The target is a DUF5675 domain-containing protein from Flammeovirga aprica JL-4: MKKVIIVRLEDSGKQTIGHLSVFDGKEKLMEAKTLELPDKNNARSISCIPRGTYLCKPYSSKNYPNHYEVKNVPNRSHILFHEGNFNHNTEGCILMGKSFKDLNRDGELDVTSSVPTFEKFNGHLDRETFLLQII

The starting design is an 83-residue minibinder: QEARRRRKTVLDFKILLAKEAIEFQLAKDQGEKPKNSKEVEEKLSPLAKQLSPKQKKRIKRIIERFVKKIKNFRGDIFLKVLQ

Co-folded model of the target and the binder:
């Protein structure tokens, strides 16, 4: 089973940034930077999800056809990995990009190149179930 | 420009620390011993010299979190780099 490890680096009160690595056994397949909401005690729509270990499964819907869902988040549903460069692109999902940059000059770091980074992530996970650990 | 440079230095340190924590976690999950981190310490030392005491204190909290979450994580090595 492939494993995704996210280490959260900073929580500004407006957002949380982190570092992501994807593994297949000992092999590191890719790295990325993450963007999530701030920690607001797992409150719907305004908080990142709690630290811990989760099973993630392929998810497909009309609006999110090639995505992954984080399963069994207490009192949350439809927590996905998806594309987005800015914290306002999410209501609790995990965004990713290539690097950190303040793209809109608001003093908060954003993630760059989210679409191609997410496409690479999708390719490596290959529609498989994987384990997510958030530290 | 100076503020941007300091923010990048802090962030670079945190990213390298995170990469080491991930390697420790992965080695534990595979039942293997983690590799020697001396090379990582050498990379971290120049960055640590550029950090303010306040920044070092914040990074120390991250290291303490890793010590709690990752059994046998060598937090002592990284705390020494911050001295």
């Amino acid at each position: 089973m492939k494993k995704v490890i996210i280490v959260r680096l900073e929580d500004s009160g407006k957002q949380t940034i982190g570092h992501l690595s994807v593994f297949d056994g000992k092999e590191k397949l890719m790295e990325a930077k993450t963007l999530e909401l701030p920690d607001k005690n797992n409150a719907r729509s305004i908080s990142c999800i709690p630290r811990g270990t989760y099973l993630c499964k392929p998810y497909s819907s009309k609006n999110y056809p090639n995505h992954y869902e984080v399963k069994n988040v207490p009192n949350r549903s439809h927590i996905l990995f998806h594309e987005g460069n800015f914290n306002h692109n999410t209501e609790g999902c995990i965004l990713m990009g290539k690097s950190f940059k303040d793209l809109n000059r608001d003093g908060e770091l954003d993630v760059t190149s989210s679409v191609p980074t997410f496409e690479k992530f999708n390719g490596h996970l290959d529609r498989e179930t994987f384990l997510l650990q958030i530290i | 420009q100076e503020a941007r440079r300091r923010r990048k230095t802090v962030l670079d340190f945190k990213i390298l620390l995170a990469k080491e924590a991930i390697e420790f976690q992965l080695a534990k999950d595979q039942g293997e011993k983690p590799k020697n981190s001396k090379e990582v310490e050498e990379k971290l030392s120049p960055l640590a010299k550029q950090l303010s005491p306040k920044q070092k204190k914040r990074i120390k909290r991250i290291i303490e979190r890793f010590v709690k979450k990752i059994k046998n994580f060598r937090g002592d090595i990284f705390l020494k780099v911050l001295q």

The site is a surface of strands bordered by loops. On it, hydrophobic target residues such as Ile5, Val7, Phe23 and Phe100 lie among charged ones such as Glu10, Lys28 and Glu31. The binder lays helix 1 along this surface, while helix 3 and the following loop reach the target's Arg51 and Ile135. All structures and binding outcomes here are computed predictions, not laboratory measurements. Each mutant is made from the best design so far, called the template, and is compared with it.

Leu11Tyr changes a helix 1 leucine that rests against the target's Phe100. The mutant is expected to be a weaker binder. The tyrosine hydrogen-bonds to target Glu10 and touches target Ile17, but it leaves Phe100, and binder Gln25 loses its hold on target Gln133. The new hydrogen bond apparently does not repay what is given up.

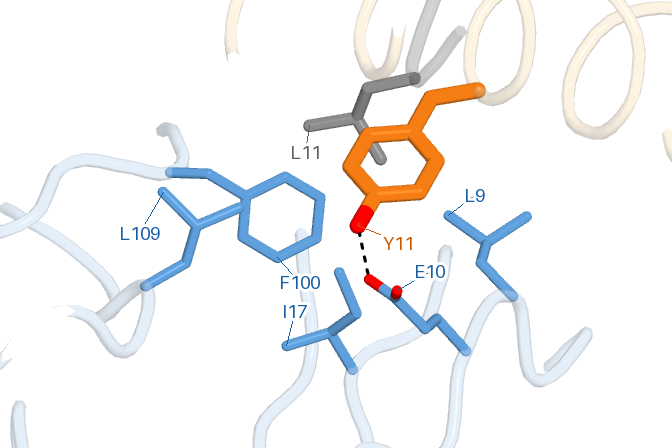
Leu11Tyr, with the old side chain in gray, the new one in orange, and target residues including Glu10, Ile17 and Phe100 in blue. These views use one predicted model apiece and draw its polar contacts as dashes; the text goes by what most predictions agree on, which may be fewer bonds.

Ile22Ala shortens a helix 1 side chain that covers the target's Ile5, Val7, Ser21 and Phe23. Predicted binding is about the same, so the template stays. Alanine reaches only Ile5, but binder Ala18 now meets target His19, and binder Gln25 meets target Ile5. These neighbors may make up for the lost surface.

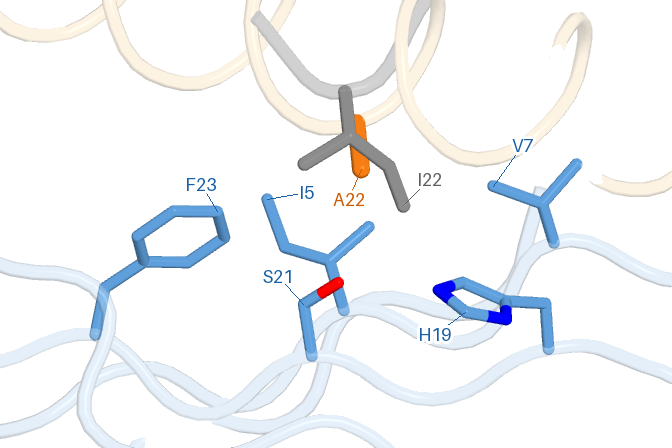
Ile22Ala beside the target's Ile5, Val7, Ser21 and Phe23.

Near the start of helix 1, Arg7Ser replaces an arginine that lies against target Leu109. The mutant is expected to bind about as well as the template. Serine makes no lasting contact, while binder Leu11 picks up the target's Leu9 and Ile17. The arginine's contact seems dispensable.

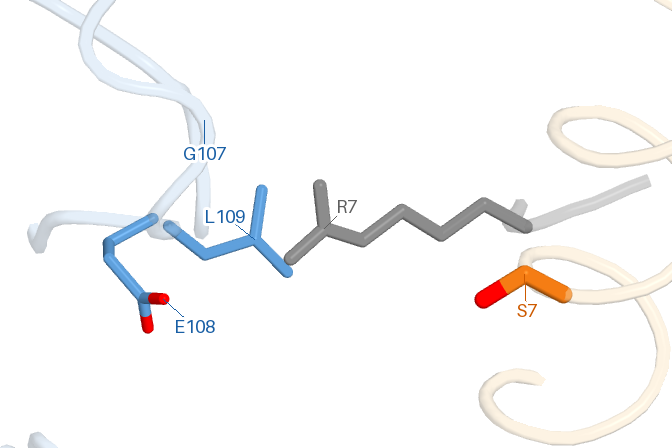
Arg7Ser near the target's Gly107, Glu108 and Leu109.

Arg7Leu puts a hydrophobic side chain in place of that same arginine, the one touching target Leu109. Again the prediction hardly moves. Leucine finds no steady partner either, and a salt bridge appears between binder Arg58 and target Glu10. Charged, polar and hydrophobic residues fare alike, which suggests that position 7 contributes little.

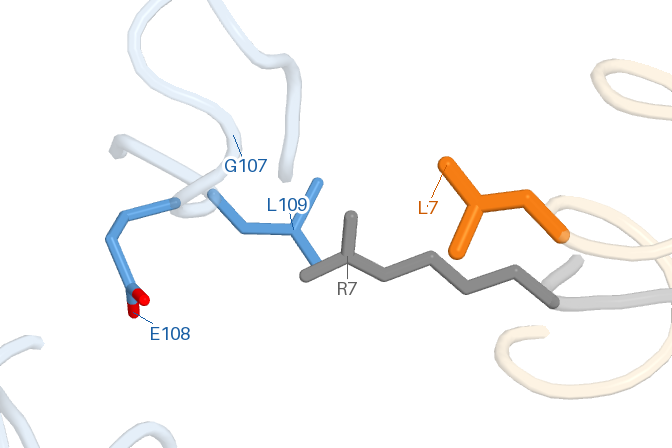
Arg7Leu with target residues Gly107, Glu108 and Leu109.

Ala18Gly removes the helix 1 methyl group that sits on target Val7. This mutant is expected to be a stronger binder, and it becomes the template. Glycine only grazes the target's Val7 and Leu9, but binder Leu11, Ile22 and Gln25 gain contacts with target Leu109, His19 and Ile5, respectively. Glycine usually costs a helix some stability. Here the missing methyl may let the helix settle more snugly on the strands, although a few other contacts are lost.

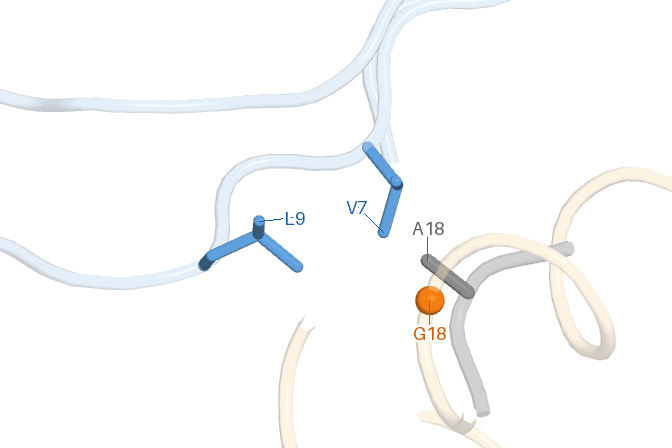
Ala18Gly facing the target's Val7 and Leu9.

Ile15Val trims a carbon from the helix 1 residue that touches the target's Lys33 and Phe100. No real change in binding is expected, and Ile15 is retained. Valine keeps the contact with Lys33 but falls short of Phe100. Binder Leu11 still covers that ring, which may be why the loss is tolerated.

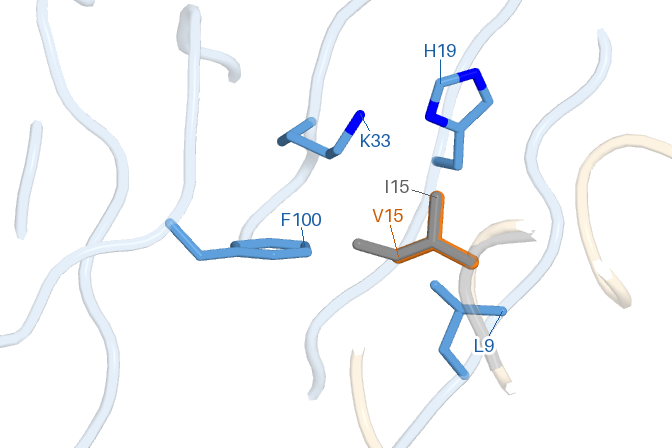
Ile15Val among the target's Leu9, His19, Lys33 and Phe100.

Farther along helix 1, Leu26His replaces a leucine in contact with the target's Ile5 and Phe23. A stronger binder is expected, and His26 joins Gly18 in the template. The histidine stays against Phe23, reaches target Lys26 and hydrogen-bonds to the backbone of target Gly25. Binder Gln30 also comes against Gly25. Histidine plausibly suits this boundary between strand and loop because its ring offers both a flat face and polar nitrogens.

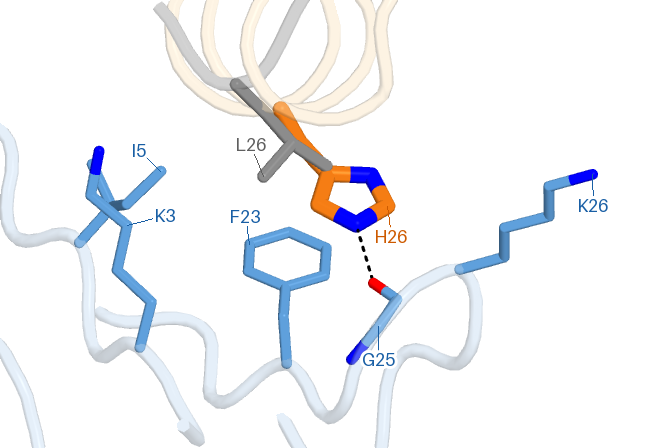
Leu26His with the target's Ile5, Phe23, Gly25 and Lys26.

Ile22Ala is now made in this template, where the isoleucine spans the target's Ile5, Val7, His19, Ser21 and Phe23. This time the mutant is expected to be a weaker binder. As before, alanine keeps only Ile5. One possible reason for the difference is that binder position 18 no longer has a methyl group to help fill the gap, though position 26 has changed too. The effect of a mutation depends on the sequence around it.

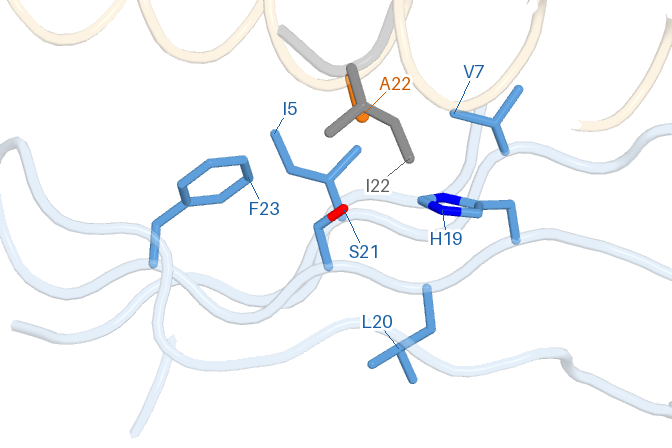
Ile22Ala over the target's Ile5, Val7, His19, Ser21 and Phe23.

In helix 3, Phe66Asp exchanges a ring lying on the target's Val7 and Ile135 for a short acid. The prediction is for weaker binding. Aspartate has no stable contact with the target, and helix 1 loses interactions too, including the salt bridge from binder Arg7 to target Glu10. A carboxylate is probably a poor cover for this hydrophobic patch.

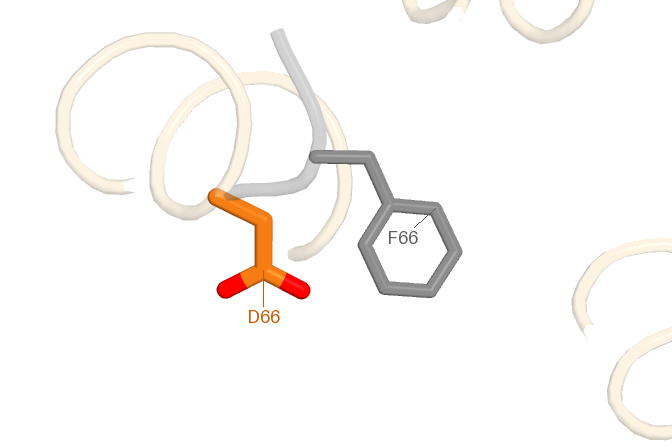
Phe66Asp, with the old binder superimposed on the new pose.

Gln30Gly removes a helix 1 side chain that touches the target's Gly25 and Lys26 and hydrogen-bonds to the Gly25 backbone. The mutant is expected to be neither stronger nor weaker, and it is not kept. Glycine just brushes Lys26, and binder Glu32 loses its salt bridge to that lysine. This template seems able to spare these loop contacts.

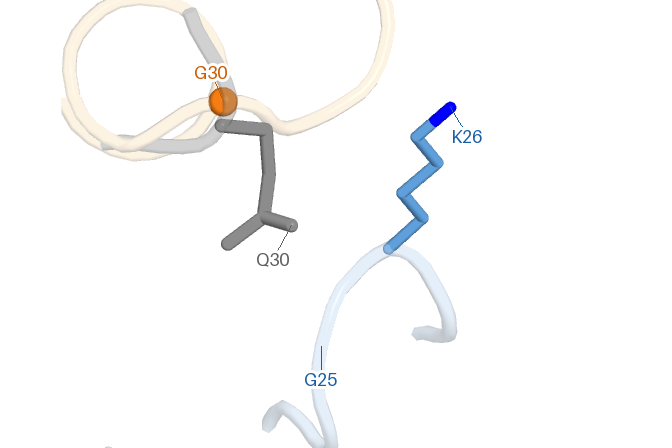
Gln30Gly next to the target's Gly25 and Lys26.

Arg65His alters a helix 3 arginine that hydrogen-bonds to the backbone of target Arg8 and lies against target Arg51, another positive charge. Expected binding stays level, so Arg65 remains. Histidine touches and hydrogen-bonds to Arg51, and it also reaches target Ile135. Relief from charge repulsion may roughly offset the lost backbone bond.

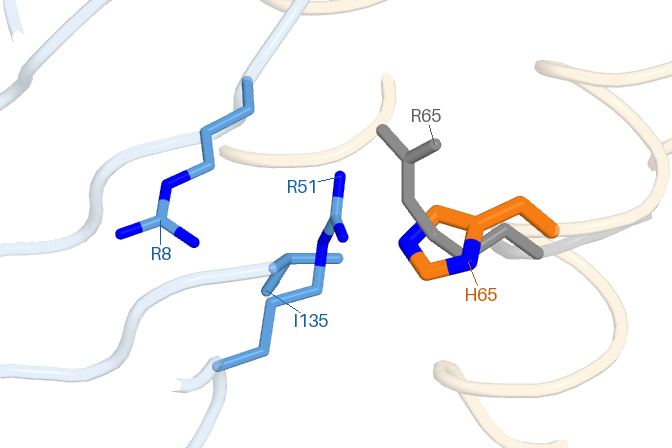
Arg65His with the target's Arg8, Arg51 and Ile135.

Phe66Glu replaces the helix 3 ring on the target's Val7 and Ile135 with a flexible acidic side chain. The result is expected to be a weaker binder. Glutamate forms a salt bridge with target Arg51, but the hydrophobic contacts are gone, and binder Lys69 comes close to that positive arginine. Both acids lose ground, with or without a salt bridge, so the missing ring is the likely common cause.

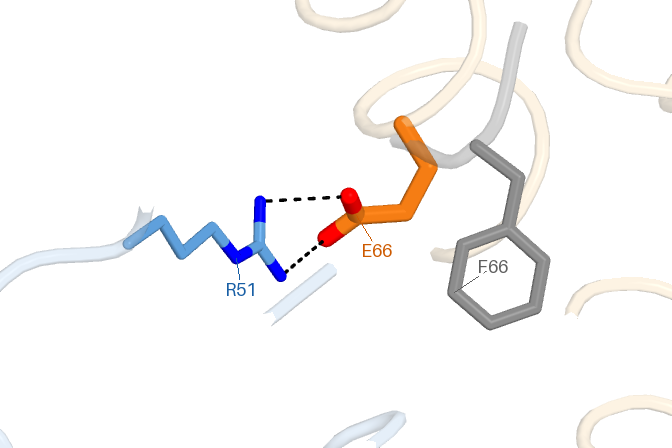
Phe66Glu and target Arg51, with the old binder superimposed on the new pose.

Leu11Lys+Lys19Ser changes two helix 1 positions. The leucine contacts the target's Phe100 and Leu109, while the lysine lies on target His19 and pairs with target Glu31. The double mutant is expected to bind more weakly. Binder Lys11 keeps Phe100 and hydrogen-bonds to its backbone but loses Leu109, and binder Ser19 scarcely reaches His19 or Glu31. Either the reduced hydrophobic contact or the missing salt bridge could be responsible.

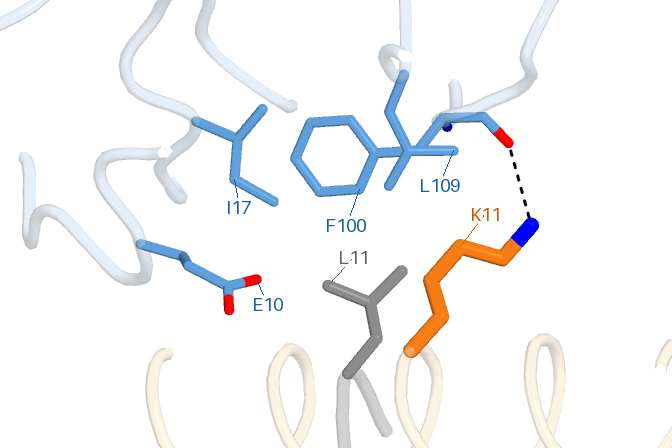
Leu11Lys among the target's Glu10, Ile17, Phe100 and Leu109.

Ile22Phe places an aromatic ring where isoleucine meets the target's Ile5, Val7, His19, Ser21 and Phe23. This mutant is expected to be a far weaker binder. Phenylalanine keeps all those partners and adds the target's Leu20 and Glu31. However, binder Lys19 leaves target His19 and approaches target Lys28, while binder Glu23 approaches target Glu31, so like charges draw together. The ring may be too bulky for the helix to sit comfortably. Touching more residues need not mean a better fit.

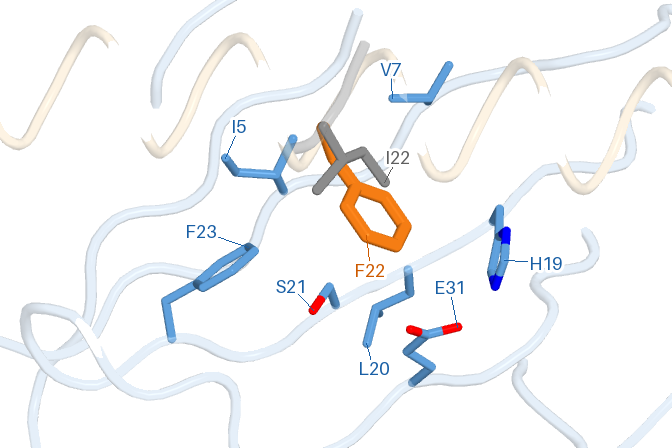
Ile22Phe with target residues including Val7, His19, Leu20, Phe23 and Glu31.

Lys14Met+Lys19Arg replaces two helix 1 lysines. The first touches target Leu9 and forms a salt bridge with target Glu10. The second rests on target His19 and pairs with target Glu31, close to target Lys33. A stronger binder is predicted, and both mutations enter the template. Binder Met14 only skims Leu9, while binder Arg19 keeps the salt bridge and now lies along Glu31, despite the target's nearby Lys28 and Lys33. Binder Phe66 also gains contact with Leu9. Arginine's broad charged group may engage the acid better, but neither mutation is tested alone, so the credit belongs to the pair.

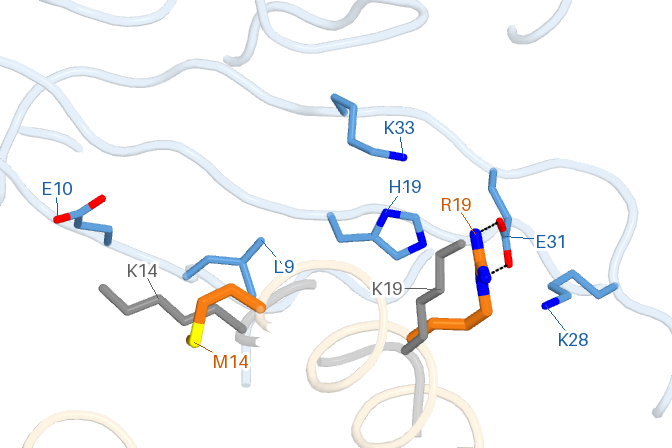
Lys14Met+Lys19Arg with the target's Leu9, Glu10, His19, Lys28, Glu31 and Lys33.

Ile22Ala+Asp76Ala shortens the isoleucine that now covers the target's Ile5, Val7, His19, Leu20 and Phe23, and removes a helix 4 acid with no regular target partner. The mutant is expected to be a weaker binder. Binder Ala22 again holds only Ile5, and Ala76 finds no partner. Lost packing at position 22 is the likelier cause, though an effect of Asp76Ala cannot be excluded.

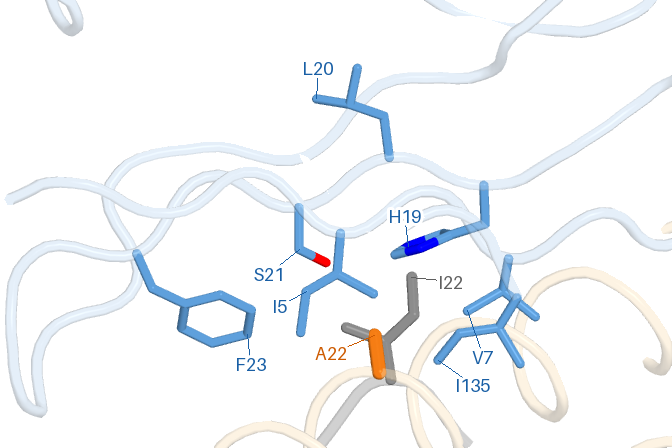
Ile22Ala beside the target's Ile5, Val7, His19, Leu20 and Phe23.

In the loop after helix 1, Glu32Ala removes a glutamate that leans on target Lys26 and forms a salt bridge with it. Predicted binding is essentially unchanged, and the template keeps Glu32. Alanine makes no persistent contact. A salt bridge at the rim often contributes little, since water solvates both charges well, and that may be the case here.

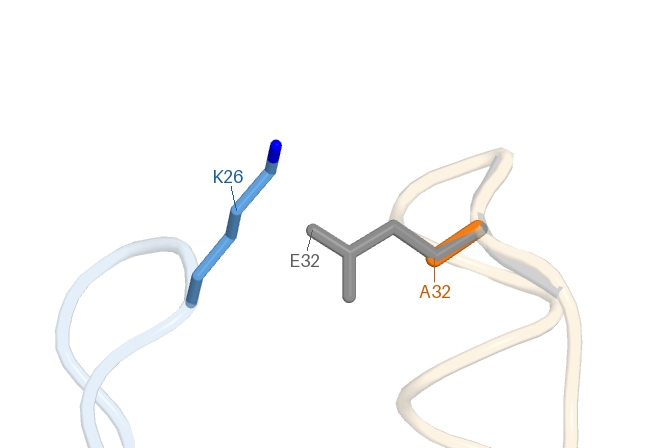
Glu32Ala near the target's Lys26.

Gln30Gly is made in the current template, where the glutamine touches target Gly25. Here a weaker binder is expected. Glycine again grazes target Lys26, and binder Glu32 again loses its salt bridge. Binder Phe66 also slips off target Leu9, but other contacts are gained. These changes do not clearly explain why a previously neutral mutation now carries a cost.

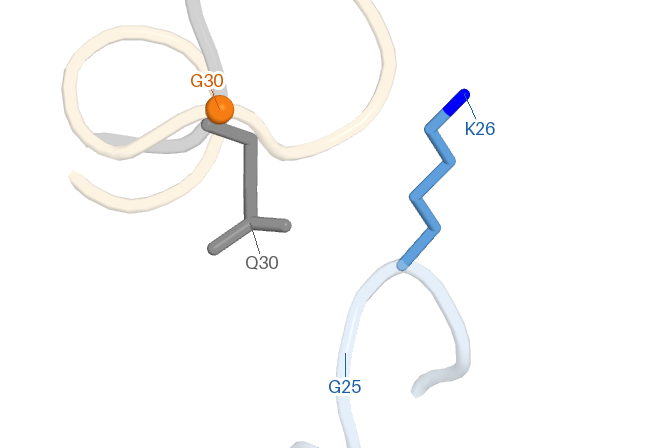
Gln30Gly alongside target residues Gly25 and Lys26.

The best design overall carries Lys14Met+Ala18Gly+Lys19Arg+Leu26His. It is expected to be a far stronger binder than the starting design, and its interface is predicted with confidence.

Its sequence is: QEARRRRKTVLDFMILLGREAIEFQHAKDQGEKPKNSKEVEEKLSPLAKQLSPKQKKRIKRIIERFVKKIKNFRGDIFLKVLQ

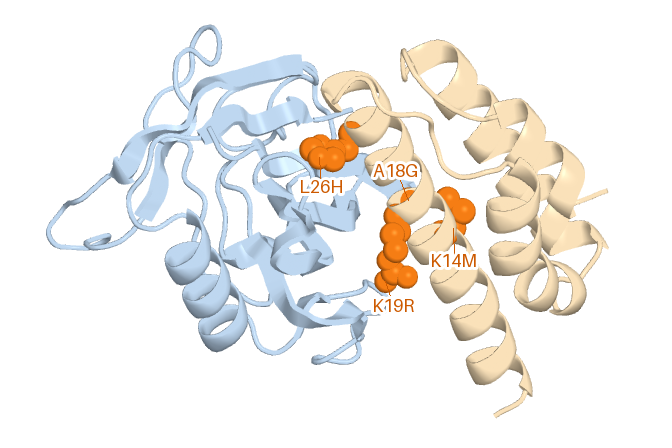
The final complex, with the target in pale blue, the binder in pale orange, and side chains that differ from the start as orange spheres.

Against this target, the predictions favor a helix 1 that fits closely along the strands. At its center, binder position 18 does better as glycine than alanine, and position 22 then prefers isoleucine over the target's Ile5, Val7 and Phe23. At position 26, histidine combines contact with target Phe23 and a hydrogen bond to the neighboring loop. Leucine at 11 and isoleucine or valine at 15 suit the region around target Phe100. Arginine at 19, facing target Glu31, is favored together with methionine at 14. On helix 3, phenylalanine at 66 supplies hydrophobic contact.

The predictions argue most strongly against phenylalanine at binder position 22. They also disfavor acids at 66, tyrosine at 11 and the Leu11Lys+Lys19Ser pair. Alanine at 22 and glycine at 30 are tolerated in earlier templates but are best avoided in the later ones. Positions 7, 32 and 65 accept the substitutions tried with little predicted effect, so they appear to offer the most freedom.